# Side-chain replacements in a nanobody directed at a clostridial nuclease-like protein

The starting design was a 116-residue nanobody (VHH), modelled against a largely helical surface of a MobA/VirD2-like nuclease domain-containing protein from Clostridia.

Target sequence: MATTRIIPMHRNQGRTVLQSLSARTDYVMNPNKTEEGQLIRCYECEAATVDVEFLLAKQQYKAITGREVKEKGDVIAYQLRQSFYPGEITPEQANQLGYELAMKFTEGKHQFVVATHVDKAHVHNHIVFNSTTLDCTQVQ

Starting design: EVQLVESGGGLVQAGGSLRLFCAASGFNVGSYAFAWLRQAPGKRREWVALINSDGTAAYADSVKDRFTISRDNAKNTVSLQMNSLKPEDTAIYFCARFVGLQLDLWGQGTQVTVSS

Residues were numbered sequentially along each chain, without an antibody numbering scheme. CDR3 supplied much of the interface: F98 lay against target L56, L101 among target L56, A57, Q111, L134 and C136, and Q102 against target E44, C45 and E53. Binder L103 touched target T49 and made a backbone hydrogen bond to target E53. In CDR2, L50 met target L56 and Q59. From the framework, R44 formed a salt bridge with target D26, W47 covered target V52 and L55, and W106 rested on target T49.

All structures were predicted, and every binding outcome was computed from their interfaces rather than measured. Each candidate was made from, and compared with, the best design so far, termed the reference.

## L101D

With L101D, the binder was predicted to fall far short of the reference. Leucine had contacted target L56, A57, Q111, L134 and C136, whereas the aspartate variant could not be placed reliably. Burying a carboxylate on this mostly nonpolar patch was probably too costly.

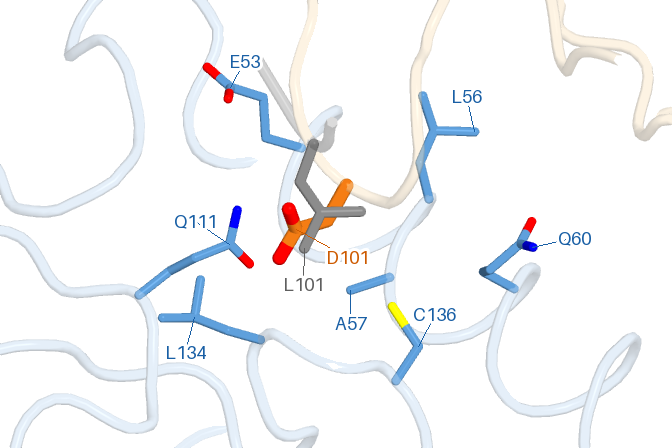
L101D beside target L56, A57, Q111, L134 and C136, with the old side chain gray, the new one orange and target residues blue. In every panel, a dashed line is a polar contact in that particular model; the text counts only contacts that most of the models share.

## A58H/F98T

Carrying A58H/F98T, the nanobody was expected to bind much more weakly than the reference. Binder A58 had only grazed target Q59, while F98 had leaned on target L56. No dependable complex emerged, so crowding by histidine could not be distinguished from loss of the aromatic contact.

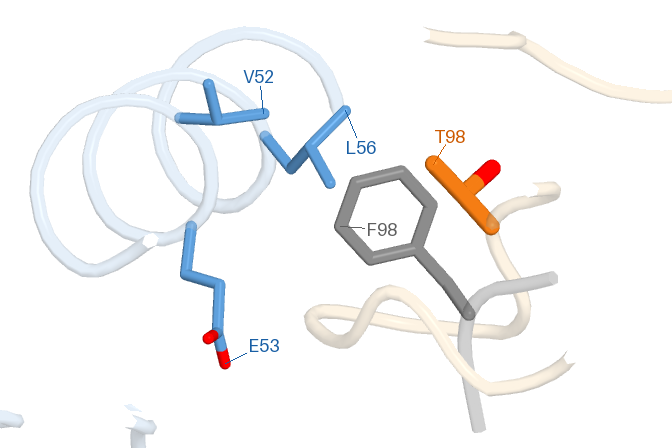
F98T with target V52, E53 and L56.

## N52I/F98M

In the N52I/F98M variant, predicted recognition of the target improved, and this candidate became the reference. Binder N52 had merely brushed target L56, Q60 and A63, but isoleucine settled against Q60. Methionine preserved the contact with target L56. Added nonpolar surface in CDR2 or a more adaptable side chain in CDR3 may have helped, although neither replacement was isolated.

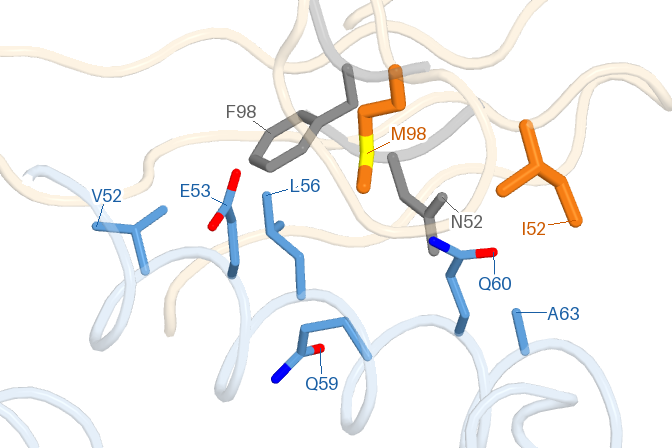
N52I and F98M near target L56, Q59, Q60 and A63.

## L103N

L103N was evaluated for its effect on binding, and the prediction was strongly unfavorable. In the reference, leucine lay against target E53 and L56, with its backbone hydrogen-bonded to E53. The variant had no convincing pose. Since asparagine is similar in size but polar, the position appeared to need nonpolar surface.

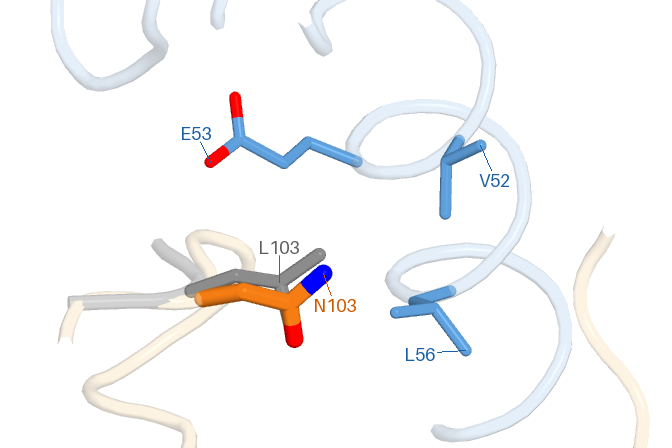
L103N laid onto the earlier design's pose, with target V52, E53 and L56.

## L103I

Binding was modelled for L103I, which neither helped nor hurt appreciably. Isoleucine retained leucine's backbone bond and its packing against target E53 and L56, as might be expected of an equally nonpolar isomer. Elsewhere, binder A35, L50 and I52 gained contacts while Q102 lost target C45. The replacement was not carried forward.

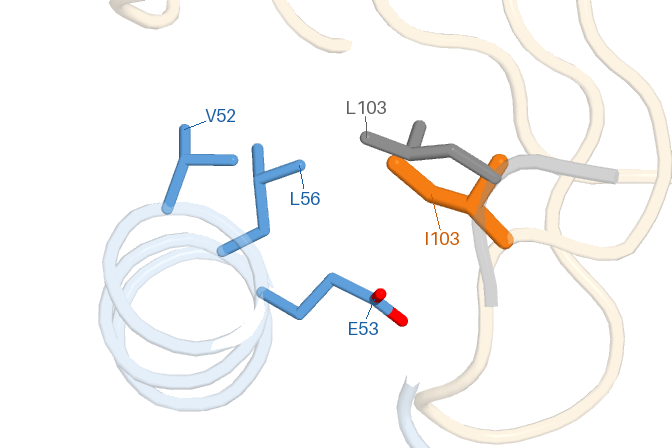
L103I beside target V52, E53 and L56.

## A35I/L101T

When A35I/L101T was assessed, the binder greatly underperformed the reference in the prediction. A35, in CDR1, had scarcely reached target L56, and binder L101 had contacted target A57, Q111, L134 and C136. Without a reliable pose, the effects of added bulk at one site and a smaller, more polar residue at the other remained unresolved.

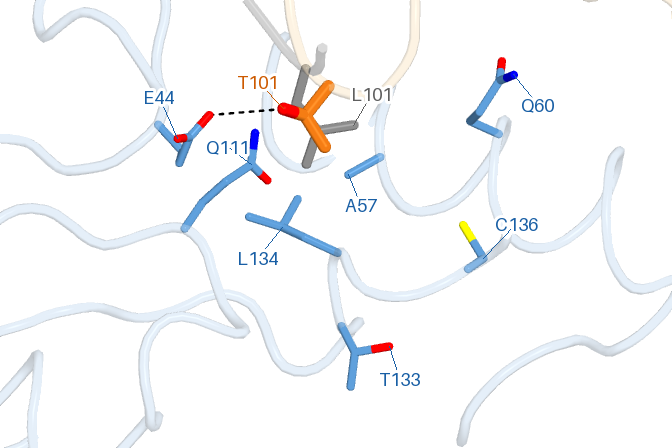
L101T among target A57, Q111, L134 and C136.

## A35V

Carrying A35V alone, the nanobody was predicted to be a much weaker binder. The faint contact at this position moved from target L56 to V52. Binder L50 lost target Q59, and Q102 lost target C45 while gaining a hydrogen bond to target E44. These scattered changes suggested that a branched side chain altered the seating of the whole nanobody.

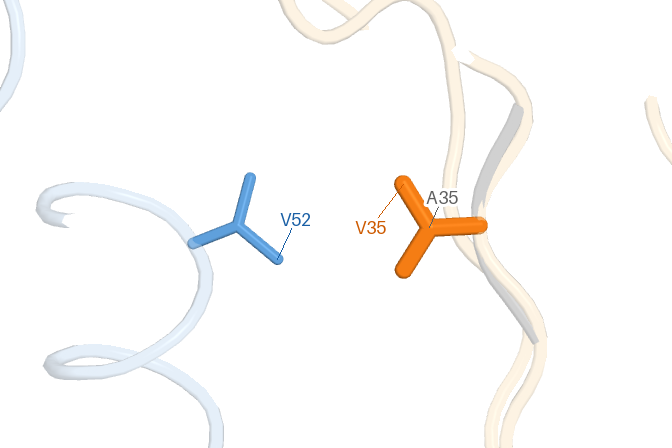
A35V near target V52, with the old binder laid onto the new pose.

## L50F/L103A

In the L50F/L103A variant, computed recognition was far poorer than in the reference. Binder L50 had rested on target Q59, and L103 on target E53 and L56; the new residues could not be located with confidence. Alanine would remove most of a nonpolar side chain and phenylalanine might crowd the helix, so either could have been responsible.

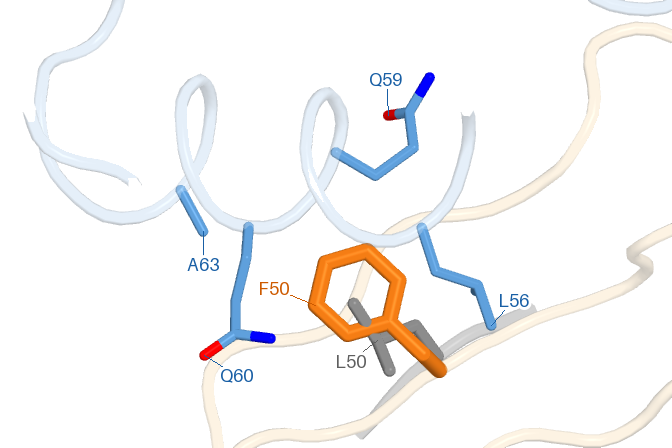
L50F facing target L56, Q59, Q60 and A63.

## L101S

The predicted effect of L101S on binding was favorable, and it joined N52I/F98M in the reference. Serine kept the contact with target A57, gave up leucine's contacts with target Q111, L134 and C136, and hydrogen-bonded to target Q60. That glutamine also gained packing from binder M98 and a backbone hydrogen bond from binder G100. The small, neutral residue seemingly let the loop gather around Q60, outweighing the lost packing.

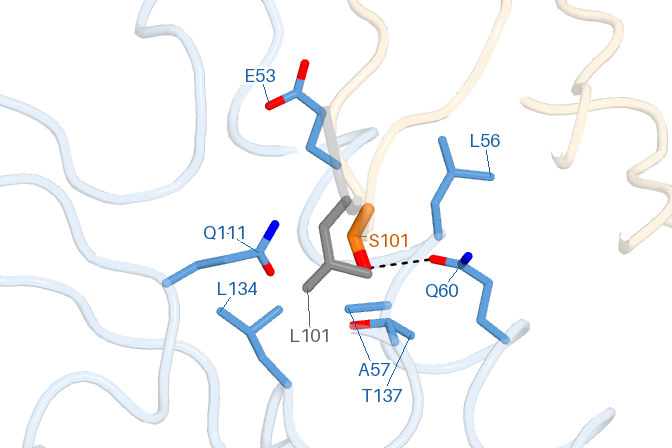
L101S with target A57, Q60, Q111 and L134.

## I52P/M98I

Binding was computed for I52P/M98I, which hurt it severely. In the reference, binder I52 touched target I64, and M98 spanned target L56 and Q60. The variant yielded no trustworthy complex. Proline may have distorted CDR2, or branched isoleucine may have failed to follow methionine's path.

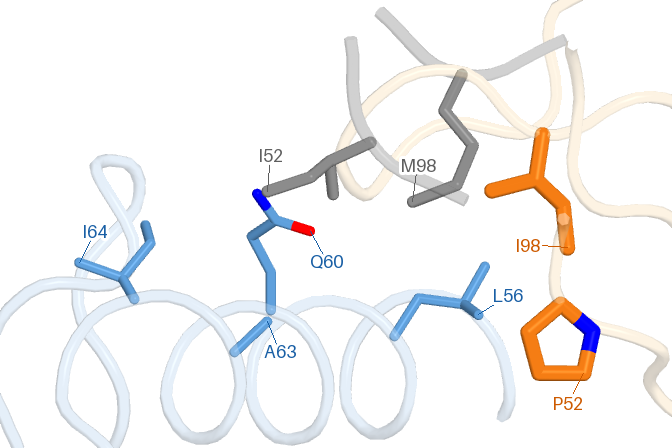
I52P and M98I alongside target L56, Q60, A63 and I64.

## M98N

On assessment, M98N was predicted to underperform the reference. Asparagine exchanged methionine's packing against target L56 and Q60 for a hydrogen bond to Q60. Binder S101 meanwhile left target A57 and Q60 and bonded to the backbone of target E44. New contacts from binder L50 and I52 apparently did not compensate for the reduced packing by CDR3.

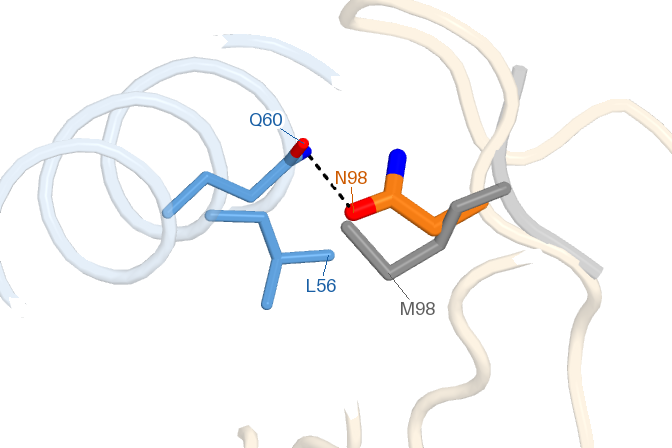
M98N beside target L56 and Q60.

## Q102D

Carrying Q102D, the binder was expected to be far weaker than the reference. Glutamine had lain against target E44, C45 and E53, whereas the aspartate variant found no well-defined placement. Repulsion between the new carboxylate and the two glutamates was the likely cause.

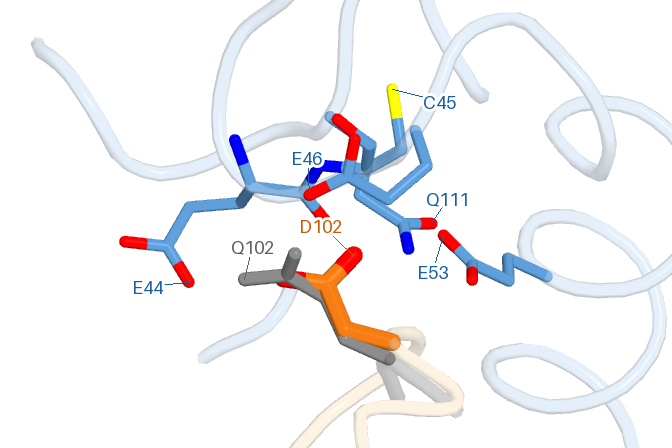
Q102D laid onto the earlier design's pose, near target E44, C45, E46 and E53.

## S101V

In the S101V variant, modelled recognition improved, making N52I/F98M with V101 the reference. Valine gave up serine's hydrogen bond to target Q60 but kept target A57, reached target Q111 and L134, and made a backbone hydrogen bond to Q111. Binder L50 and I52 gained target L56 and A63, respectively, although R44 lost a hydrogen bond to target S22 and Q102 lost target E53. A compact nonpolar residue seemed to fill the patch while leaving the loop backbone well placed.

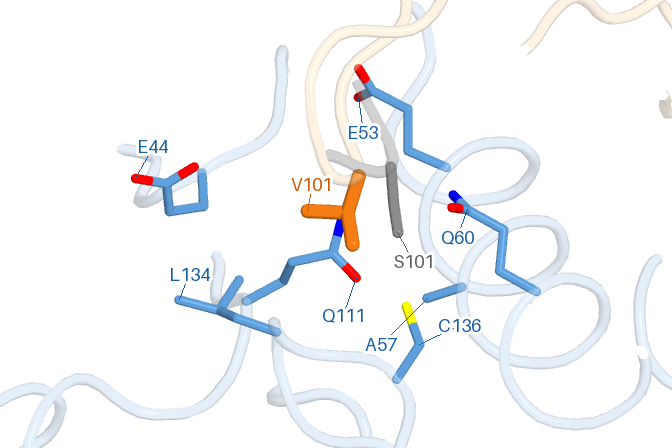
S101V among target A57, Q60, Q111 and L134.

## L103V

L103V was evaluated, and its computed effect on binding was unfavorable. The backbone hydrogen bond to target E53 survived, but packing against target E53 and L56 disappeared. Binder L50 also lost target L56, while I52 gained target I64. Valine, one carbon smaller than leucine or isoleucine, was probably too small to cover this part of the helix.

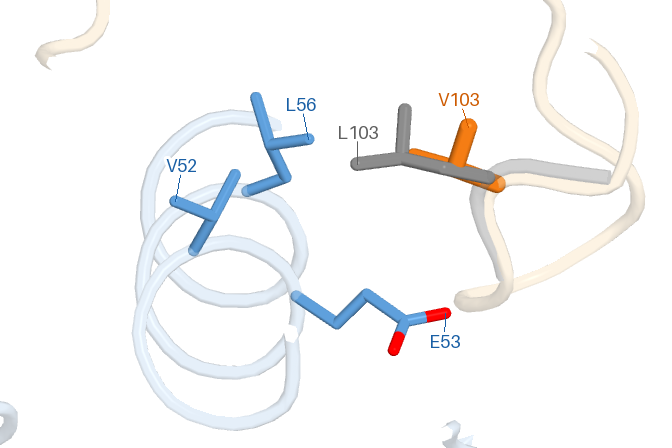
L103V with target V52, E53 and L56.

## G100D/V101I

Binding was modelled for G100D/V101I, which impaired it greatly. Glycine's backbone hydrogen bond to target Q60 was lost, and the aspartate sat near the like charge of target E44. Isoleucine retained target Q111 and L134 but lost target A57 and the backbone bond to Q111. Both replacements offered plausible explanations.

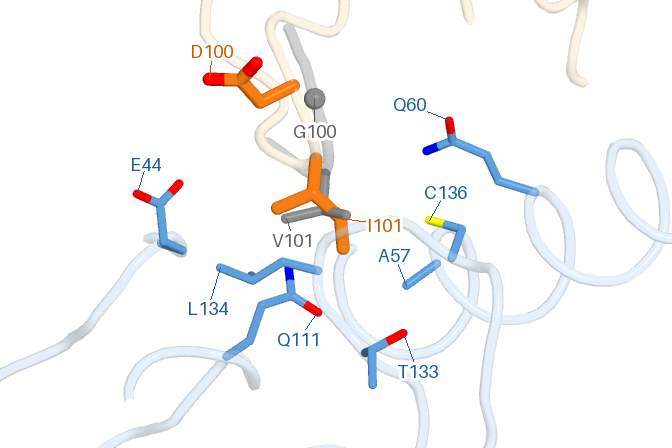
G100D and V101I near target E44, A57, Q60, Q111 and L134.

## V101I

Assessed alone, V101I was predicted to perform far below the reference. Isoleucine again lost target A57 and the backbone bond to target Q111. In addition, binder L103 lost its hydrogen bond to target E53, and L50 left target L56. One extra carbon thus sufficed for a large loss without G100D, perhaps by displacing the loop.

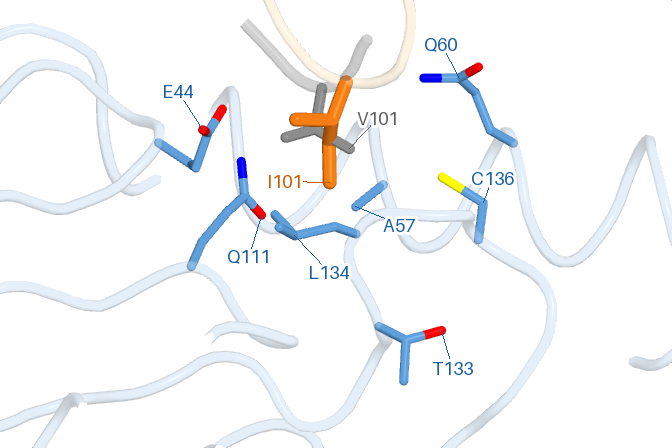
V101I beside target A57, Q111, L134 and C136.

## V101W

Carrying V101W, the nanobody was expected to bind more weakly than the reference. Tryptophan kept target A57, L134 and the backbone bond to Q111, and traded packing on Q111 for target Q60 and T137. Binder Q102 lost its hydrogen bond to target E44. The penalty was milder than with isoleucine, suggesting that shape and backbone placement mattered more than volume alone.

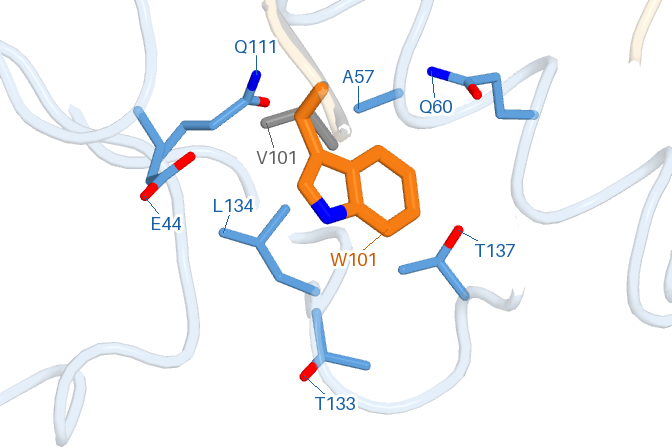
V101W with target A57, Q60, Q111, L134 and T137.

## Q102G/L103I

In the Q102G/L103I variant, predicted recognition was much poorer. Glutamine had hydrogen-bonded to target E44 and packed against E44 and C45, whereas glycine made only glancing contacts. Isoleucine preserved leucine's interactions, but binder V101 lost its backbone bond to target Q111. Because L103I had been neutral in an earlier background, glycine was the likelier cause, through lost contacts or a looser loop.

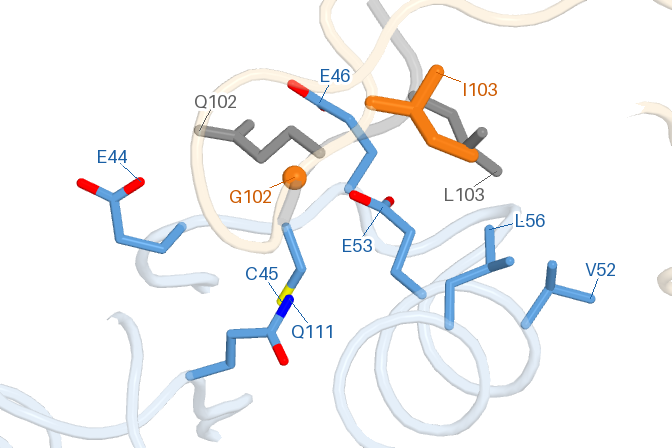
Q102G and L103I near target E44, C45, E53, L56 and Q111.

## N52I/F98M/L101V and the preferences of the target

The best design overall carried N52I/F98M/L101V. Its interface was modelled with confidence, and it was predicted to bind far better than the starting design.

Final design: EVQLVESGGGLVQAGGSLRLFCAASGFNVGSYAFAWLRQAPGKRREWVALIISDGTAAYADSVKDRFTISRDNAKNTVSLQMNSLKPEDTAIYFCARMVGVQLDLWGQGTQVTVSS

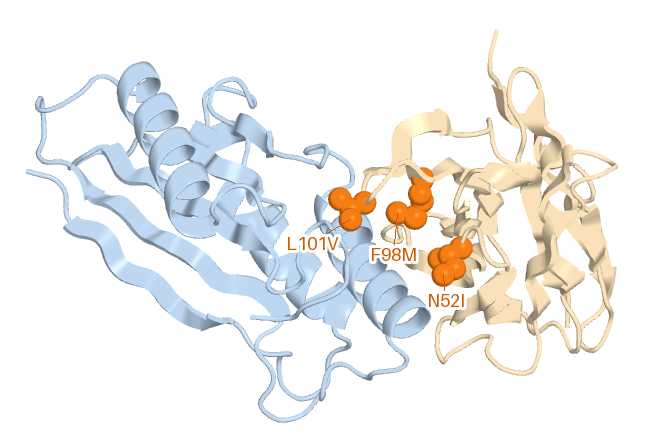
The whole final complex, with the target pale blue, the binder pale orange and side chains that differ from the start as orange spheres.

The predictions favored nonpolar coverage of the target helix around L56, supplied by binder A35, W47, L50, M98 and L103 and extended to target A63 by I52. CDR3 was held by backbone hydrogen bonds from G100, V101 and L103 to target Q60, Q111 and E53, respectively. Framework R44 added salt bridges to target D26 and D51, although it was never varied.

At binder position 101, valine was preferred to serine, and serine to leucine, while isoleucine and tryptophan fell below valine. Position 102 favored neutral, polar glutamine beside the target's glutamates, and position 103 a nonpolar residue the size of leucine or isoleucine. Position 35 was best left as alanine. I52 and M98 were favored as a pair, and methionine also surpassed asparagine at 98. The predictions argued against acidic residues at 101 and 102, added bulk at 35, smaller or polar residues at 103, and replacements that disturbed the backbone hydrogen bonds of CDR3.